Interviewer: How does a small binder hold on to a helical surface where leucines and aromatic rings lie among charged side chains? That is the problem posed by the outer membrane protein TolC from Rhabdobacter roseus.

The target sequence is: MSSNPYLRLARQELLIASRSTDLEKTTLLPQFKVGYLNQSLIGDYRRNGADVFYGAGKRFHSVEAGLAIPIFRGASKARIEAGRISEELARNQLAVAEIQLGTQLRQAVRAYQATEQSLTLYEEQNLPLAGEIRAKATLAYEAGEIGYLEFAQALNRALDIQSRYLDLLDEHNRVVIEIEFLLGQ

The starting 69-residue minibinder is: KKKIKKLRKMIKKSKKSIKKLKKLQKKENKNSPKKSSKSPSKKEKKLALKLVKLFQLLEEVIQQLIKER

Folding the sequences together gives this model.
């Protein structure tokens, strides 16, 4: 069940929504900025021949420590609340996917049981009947009791029984494949 | 599954053969409406034998499939 690709995708989307909500919560925390202002050491380009005073003549080493407190907390709270709603939506989508998968699996198991019972019935009753129809029609035709058209119609009925068995076997195999898919195998 | 596809092709062939037999029977009935059905032609006997052989072949393959199930 947990190996099903559809459930794995739904779980990944929930994890992403949860991580995004956690990330948005950090935007409410005070931010500390530690800057190194040696601007004069890098701002110059070689076009200025005497521009030592533009950034290289004196080196100022300053450490900027700042506290950035968000003053527009309404936007950050709106993003956090949107993240919570998205996480709740992802949780609801996961719950729906789990219910849908369980329903699909139960329906597939019921179809498996029904086709198994029908296959057993054909094997024990309908296929022997088809052989009996063929045998009796052959004997009656050889004895002259039925014409060719009646013989061909009887044999066609027996062939239809065989064809229905093959269709049922094919349906049974498809149900087995569906169950394997739903279980992630 | 490959065996099931092969069997379906054989069943489709047999149904086409039966349709051809029904067409042939209709033509003979129009040409000779007073003919009794007790004396089949050589062609009808050969087609009947082919149908019986087809049924027996299909039955054999189906029994093999039952064992594999």

Designer: It lays two helices along the site, combining nonpolar contacts with salt bridges. Every structure and outcome here comes from computational prediction, with nothing measured in a lab.

Interviewer: The first trial gives the binder Ile11→Arg, Glu44→Gln and Phe55→Leu. What happens?

Designer: The set is predicted to be neutral, so the starting design remains the running best. In the binder's second helix, Phe55 fills a broad target patch that includes Gly131, Arg134, Leu155 and Leu159. Leucine covers less but keeps the last three. Arg11 gives up isoleucine's contacts with target Ser163 and Leu166, while Gln44 stays against target Tyr148. New contacts elsewhere may offset the losses.

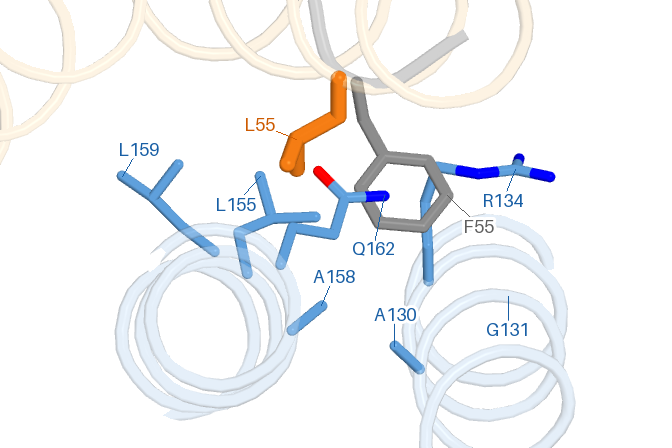
Phe55→Leu near target Arg134, Leu155 and Leu159, with the old side chain gray, the new one orange and target residues blue. The close-ups each come from a single predicted structure, whose polar contacts are dashed; the text follows the consensus of the predictions, so the two can differ.

Interviewer: And Phe55→Leu paired with Ile66→Arg?

Designer: That ranks worse, with no reliable placement of the binder. Ile66, late in the second helix, originally rests against target Glu123. Since Leu55 is tolerated in the previous trial, suspicion falls on the arginine despite its complementary charge, though the accompanying substitutions differ.

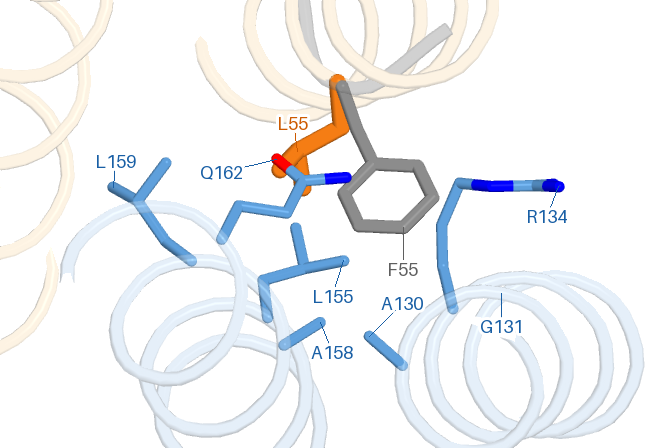
Phe55→Leu beside target Gly131, Arg134, Leu155 and Leu159.

Interviewer: What about Leu58→Glu with Ile66→Glu?

Designer: They are predicted to destabilize the complex, and the binding arrangement becomes uncertain. Binder Leu58 only grazes target Leu159 and Gln162. One new carboxylate could therefore sit near a leucine and the other near target Glu123, both plausibly unfavorable.

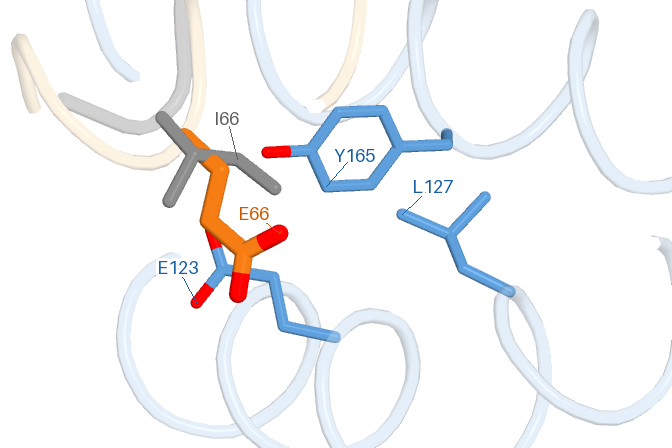
Ile66→Glu with target Glu123, Leu127 and Tyr165.

Interviewer: How do Ser14→Glu and Arg69→Asn fare?

Designer: This variant is expected to be a weaker binder, and its position is unresolved. The binder's terminal Arg69 forms salt bridges with target Glu116 and Glu123, which short, neutral asparagine cannot reproduce. Replacing Ser14 also brings charge near target Leu159, so either could be responsible.

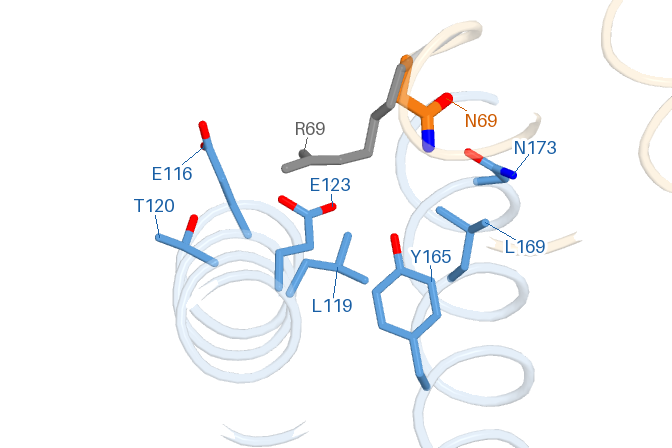
Arg69→Asn near target Glu116, Leu119 and Glu123.

Interviewer: Next, Ile18→Tyr and Phe55→Asp?

Designer: They are expected to reduce affinity, and no dependable model of the complex emerges. Aspartate puts a charge where the phenyl ring meets target Leu155 and Leu159, probably at a cost in lost hydration. Tyrosine may also crowd target Asn156, which Ile18 touches from the first helix.

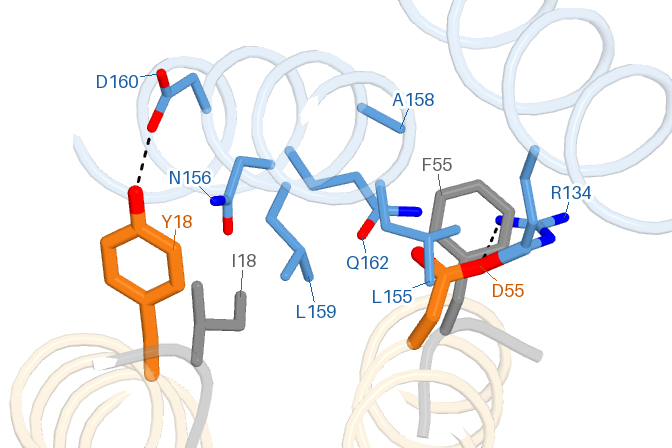
Phe55→Asp and Ile18→Tyr with target Arg134, Leu155, Asn156 and Leu159.

Interviewer: What do Lys22→Ile and Gln56→Leu do?

Designer: The pair is predicted to stabilize the complex, and both are carried into a new running best. Before and after, binder position 22 just brushes target Asn156, and position 56 just brushes target Arg134. Binder Ile62 gains a contact with target Leu127. More hydrophobic edges may help the helices settle, but the local contacts don't explain the gain.

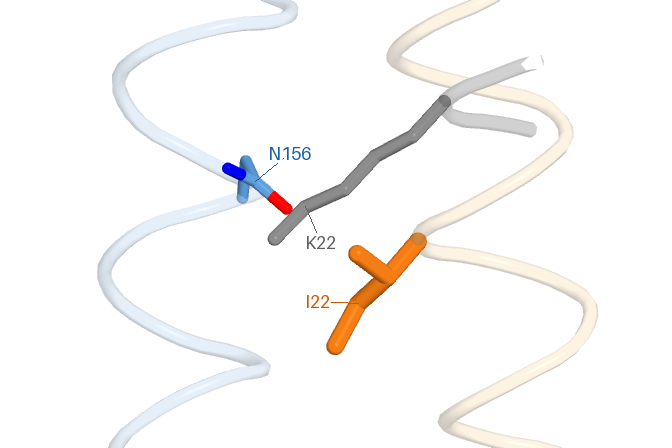
Lys22→Ile beside target Asn156, with the old binder overlaid on the new pose.

Interviewer: From there, Leu7→Tyr and Ile62→Phe?

Designer: The result ranks far worse, without a trustworthy binding arrangement. Binder Ile62 nestles among target Leu127, Gln162 and Tyr165, where a rigid ring may not fit. Binder Leu7 only skims target Asn173, but the tyrosine could contribute too.

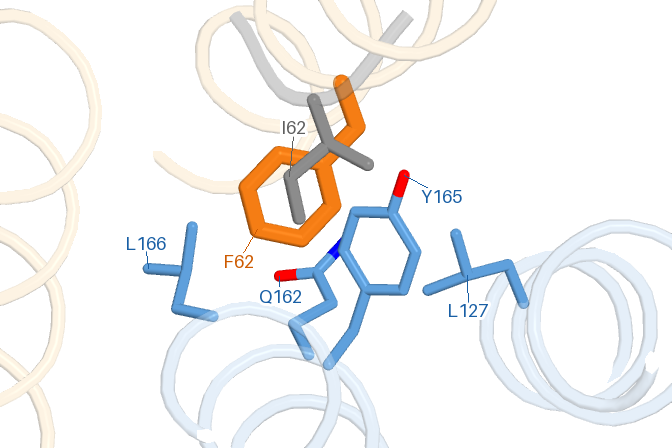
Ile62→Phe among target Leu127, Gln162, Tyr165 and Leu166.

Interviewer: And Ile4→Met, Val52→Ile and Glu60→Asp?

Designer: Together they are predicted to be deleterious. Met4 keeps target Ile177 and adds Asn173, Ile52 touches target Phe151 as valine does, and neither acid at binder position 60 makes a lasting contact. Aspartate is less favorable in helices, but the contacts offer no explanation.

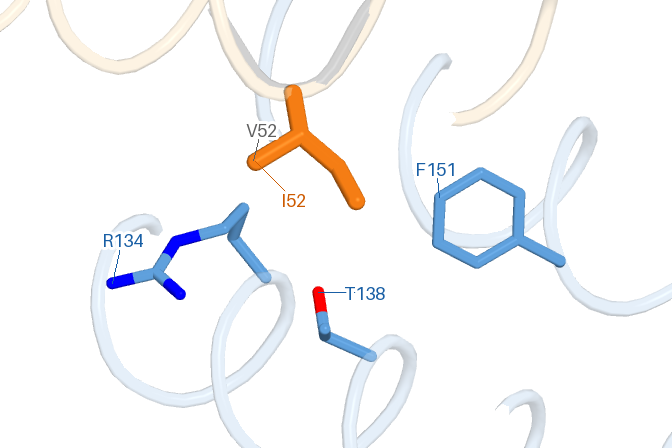
Val52→Ile near target Arg134, Thr138 and Phe151.

Interviewer: What follows from Glu28→Met, Phe55→Ser and Arg69→Tyr?

Designer: Affinity is expected to fall, and the binder's placement is doubtful. Serine is too small to cover the phenylalanine's patch, and tyrosine lacks the charge that pairs Arg69 with the target glutamates. Binder Glu28 has only glancing contact with target Tyr148, making it a less obvious suspect.

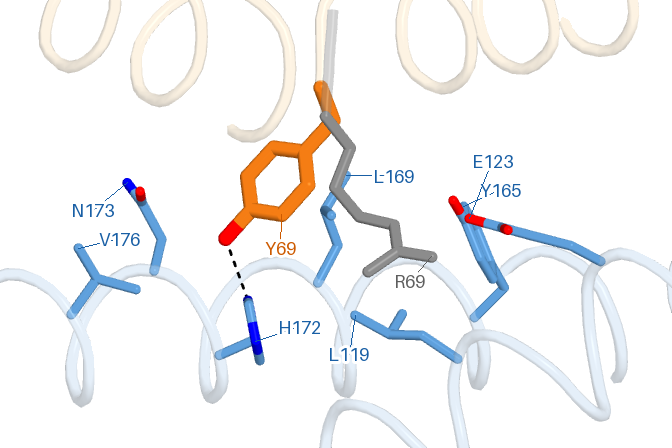
Arg69→Tyr near target Leu119, Glu123 and Leu169.

Interviewer: How about Val52→Gln with Phe55→Trp?

Designer: That ranks worse, again with no convincing fit. Glutamine replaces a nonpolar neighbor of target Phe151 with an amide, while tryptophan may be too bulky for the space between target Arg134 and Leu159. Their effects can't be separated.

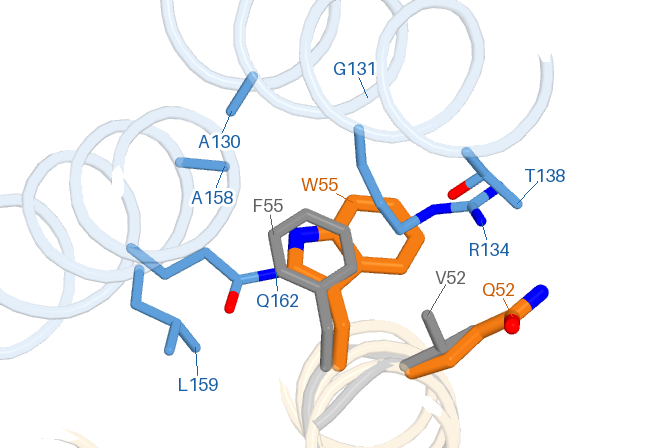
Phe55→Trp and Val52→Gln with target Gly131, Arg134, Thr138 and Leu159.

Interviewer: And Lys15→Arg, Glu44→Pro and Leu58→Asn?

Designer: A weaker binder is expected. In the running best, Lys15 forms salt bridges with target Asp167 and Asp170, whereas Arg15 finds no stable partner. Pro44 retains the contact with target Tyr148 but could strain the binder's helix. Asn58 gains a hydrogen bond to target Gln162, apparently too little to compensate.

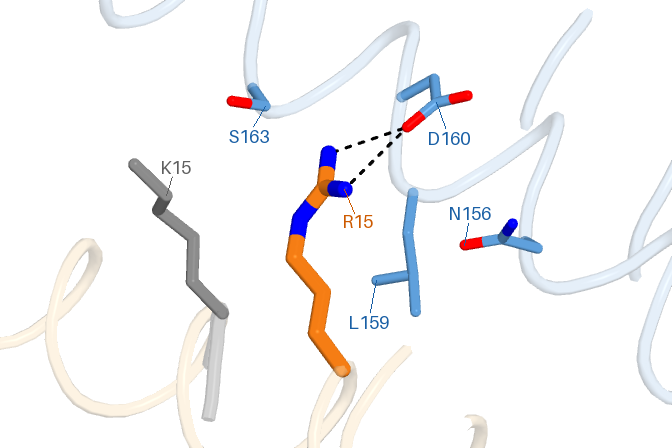
Lys15→Arg near target Asn156, Leu159, Asp160 and Ser163, with the old binder overlaid on the new pose.

Interviewer: What about Ala48→Val, Phe55→Met and Leu58→Ile?

Designer: These are expected to enhance affinity greatly, and all three join the running best. Met55 touches target Arg134, Leu155 and Leu159, a narrower patch than phenylalanine's. Val48 keeps target Phe151 but loses Tyr141 and Tyr148, and Ile58 remains marginal. The whole binder shifts, bringing its Ile4 against target Leu169 and Asp170 and its Leu7 against target Leu166. Flexible methionine may permit better seating, but no substitution can be credited alone.

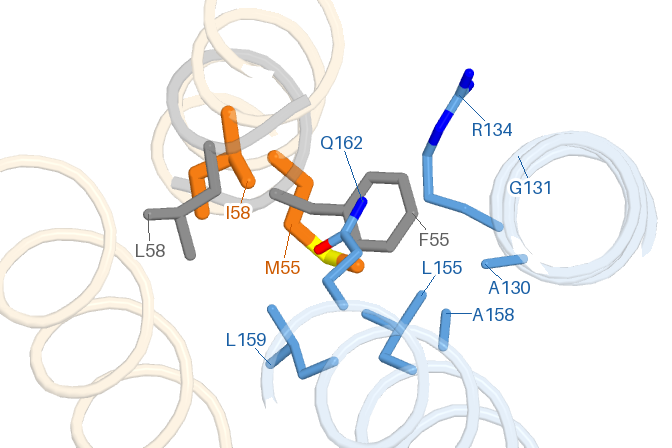
Phe55→Met and Leu58→Ile with target Arg134, Leu155, Leu159 and Gln162.

Interviewer: Then Gln25→Ile, Glu44→Leu and Leu65→Trp?

Designer: They are predicted to destabilize the complex severely. Binder Glu44 now hydrogen-bonds to target Tyr141, and leucine loses that bond, moving to Tyr148. Ile25 meets target Tyr148 more loosely than glutamine does. Trp65 leans more firmly on target Leu169, but its bulk may displace the first helix, whose contacts rearrange.

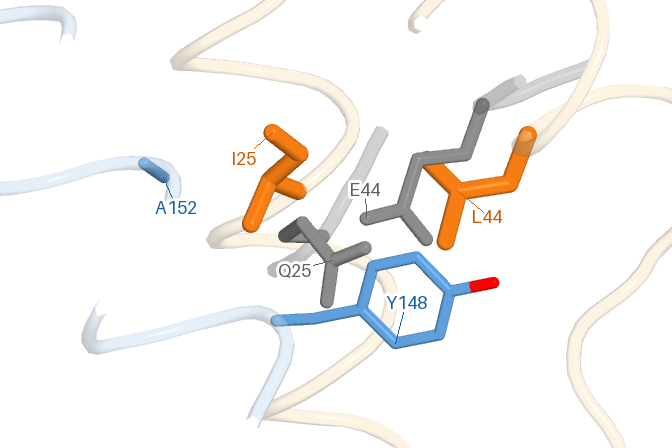
Gln25→Ile and Glu44→Leu near target Tyr148 and Ala152, with the old binder overlaid on the new pose.

Interviewer: What of Ile11→Leu and Ile18→Val?

Designer: This design ranks far worse. Binder position 11 trades target Leu159, Gln162 and Ser163 for Leu166, while position 18 trades target Ala152, Leu155 and Asn156 for Leu159. Binder Leu21 and Ile22 also lose aromatic partners. The first helix seems to slip, suggesting that shape matters even among similar hydrophobic side chains.

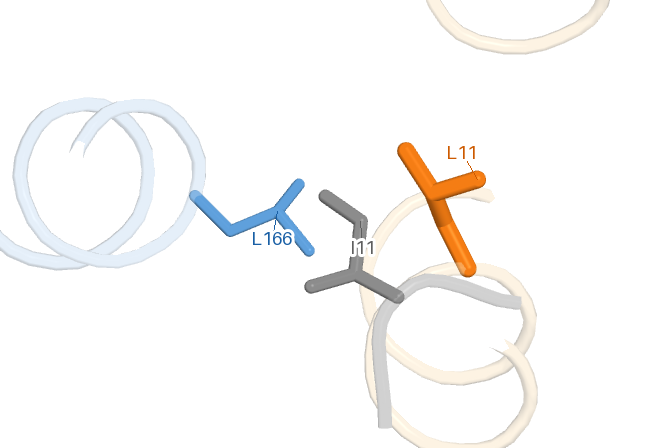
Ile11→Leu beside target Leu166, with the old binder overlaid on the new pose.

Interviewer: And Gln25→Phe, Glu44→Met and Ile66→Val?

Designer: They are predicted to be neutral, and the running best stays. Phe25 maintains the contact with target Tyr148, and Val66 the one with target Glu123. Met44 loses the hydrogen bond to target Tyr141, so that bond seems dispensable in this combination.

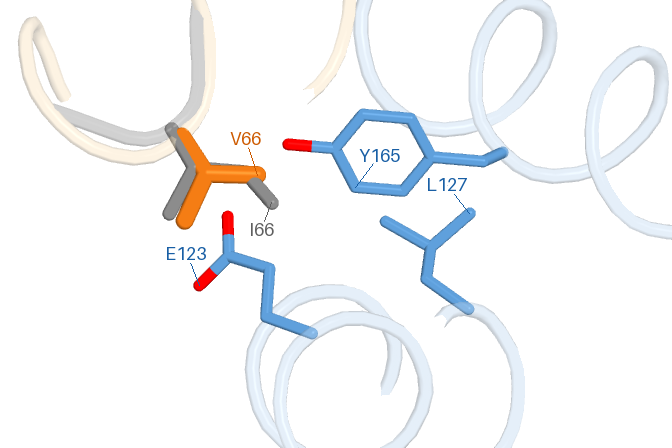
Ile66→Val with target Glu123, Leu127 and Tyr165.

Interviewer: Which design is best overall?

Designer: The one carrying Lys22→Ile, Ala48→Val, Phe55→Met, Gln56→Leu and Leu58→Ile. It ranks far better than the start, with a confidently predicted interface.

Its sequence is: KKKIKKLRKMIKKSKKSIKKLIKLQKKENKNSPKKSSKSPSKKEKKLVLKLVKLMLLIEEVIQQLIKER

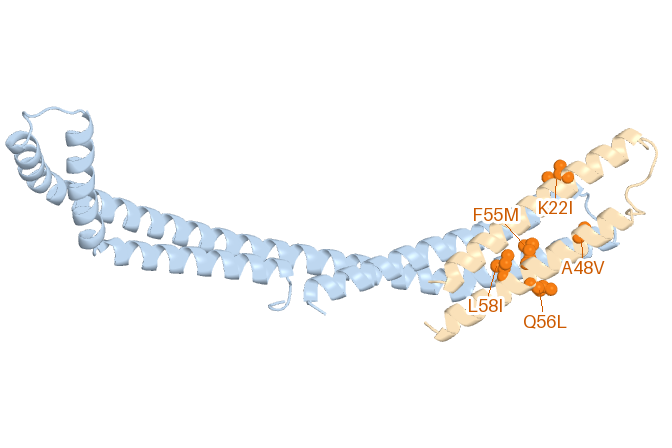
The final complex, with the target pale blue, the binder pale orange and side chains that differ from the start as orange spheres.

Interviewer: So what does this target want from a binder?

Designer: The predictions favor well-fitted aliphatic side chains at the center: Ile11, Ile18 and Met55 around target Leu155 and Leu159, Ile22 and Val48 against target Tyr148 and Phe151 respectively, and Ile62 beside target Leu127 and Tyr165. Complementary charges border these, with binder Arg8 and Lys15 meeting target aspartates, Glu59 meeting target Arg134, and Arg69 meeting target glutamates.

Although every trial combines substitutions, the predictions argue against polar residues or tryptophan at binder position 55, an aromatic ring at 62, polar residues at 58, charge at 66, removing Arg69, and reshaping Ile11 and Ile18 together.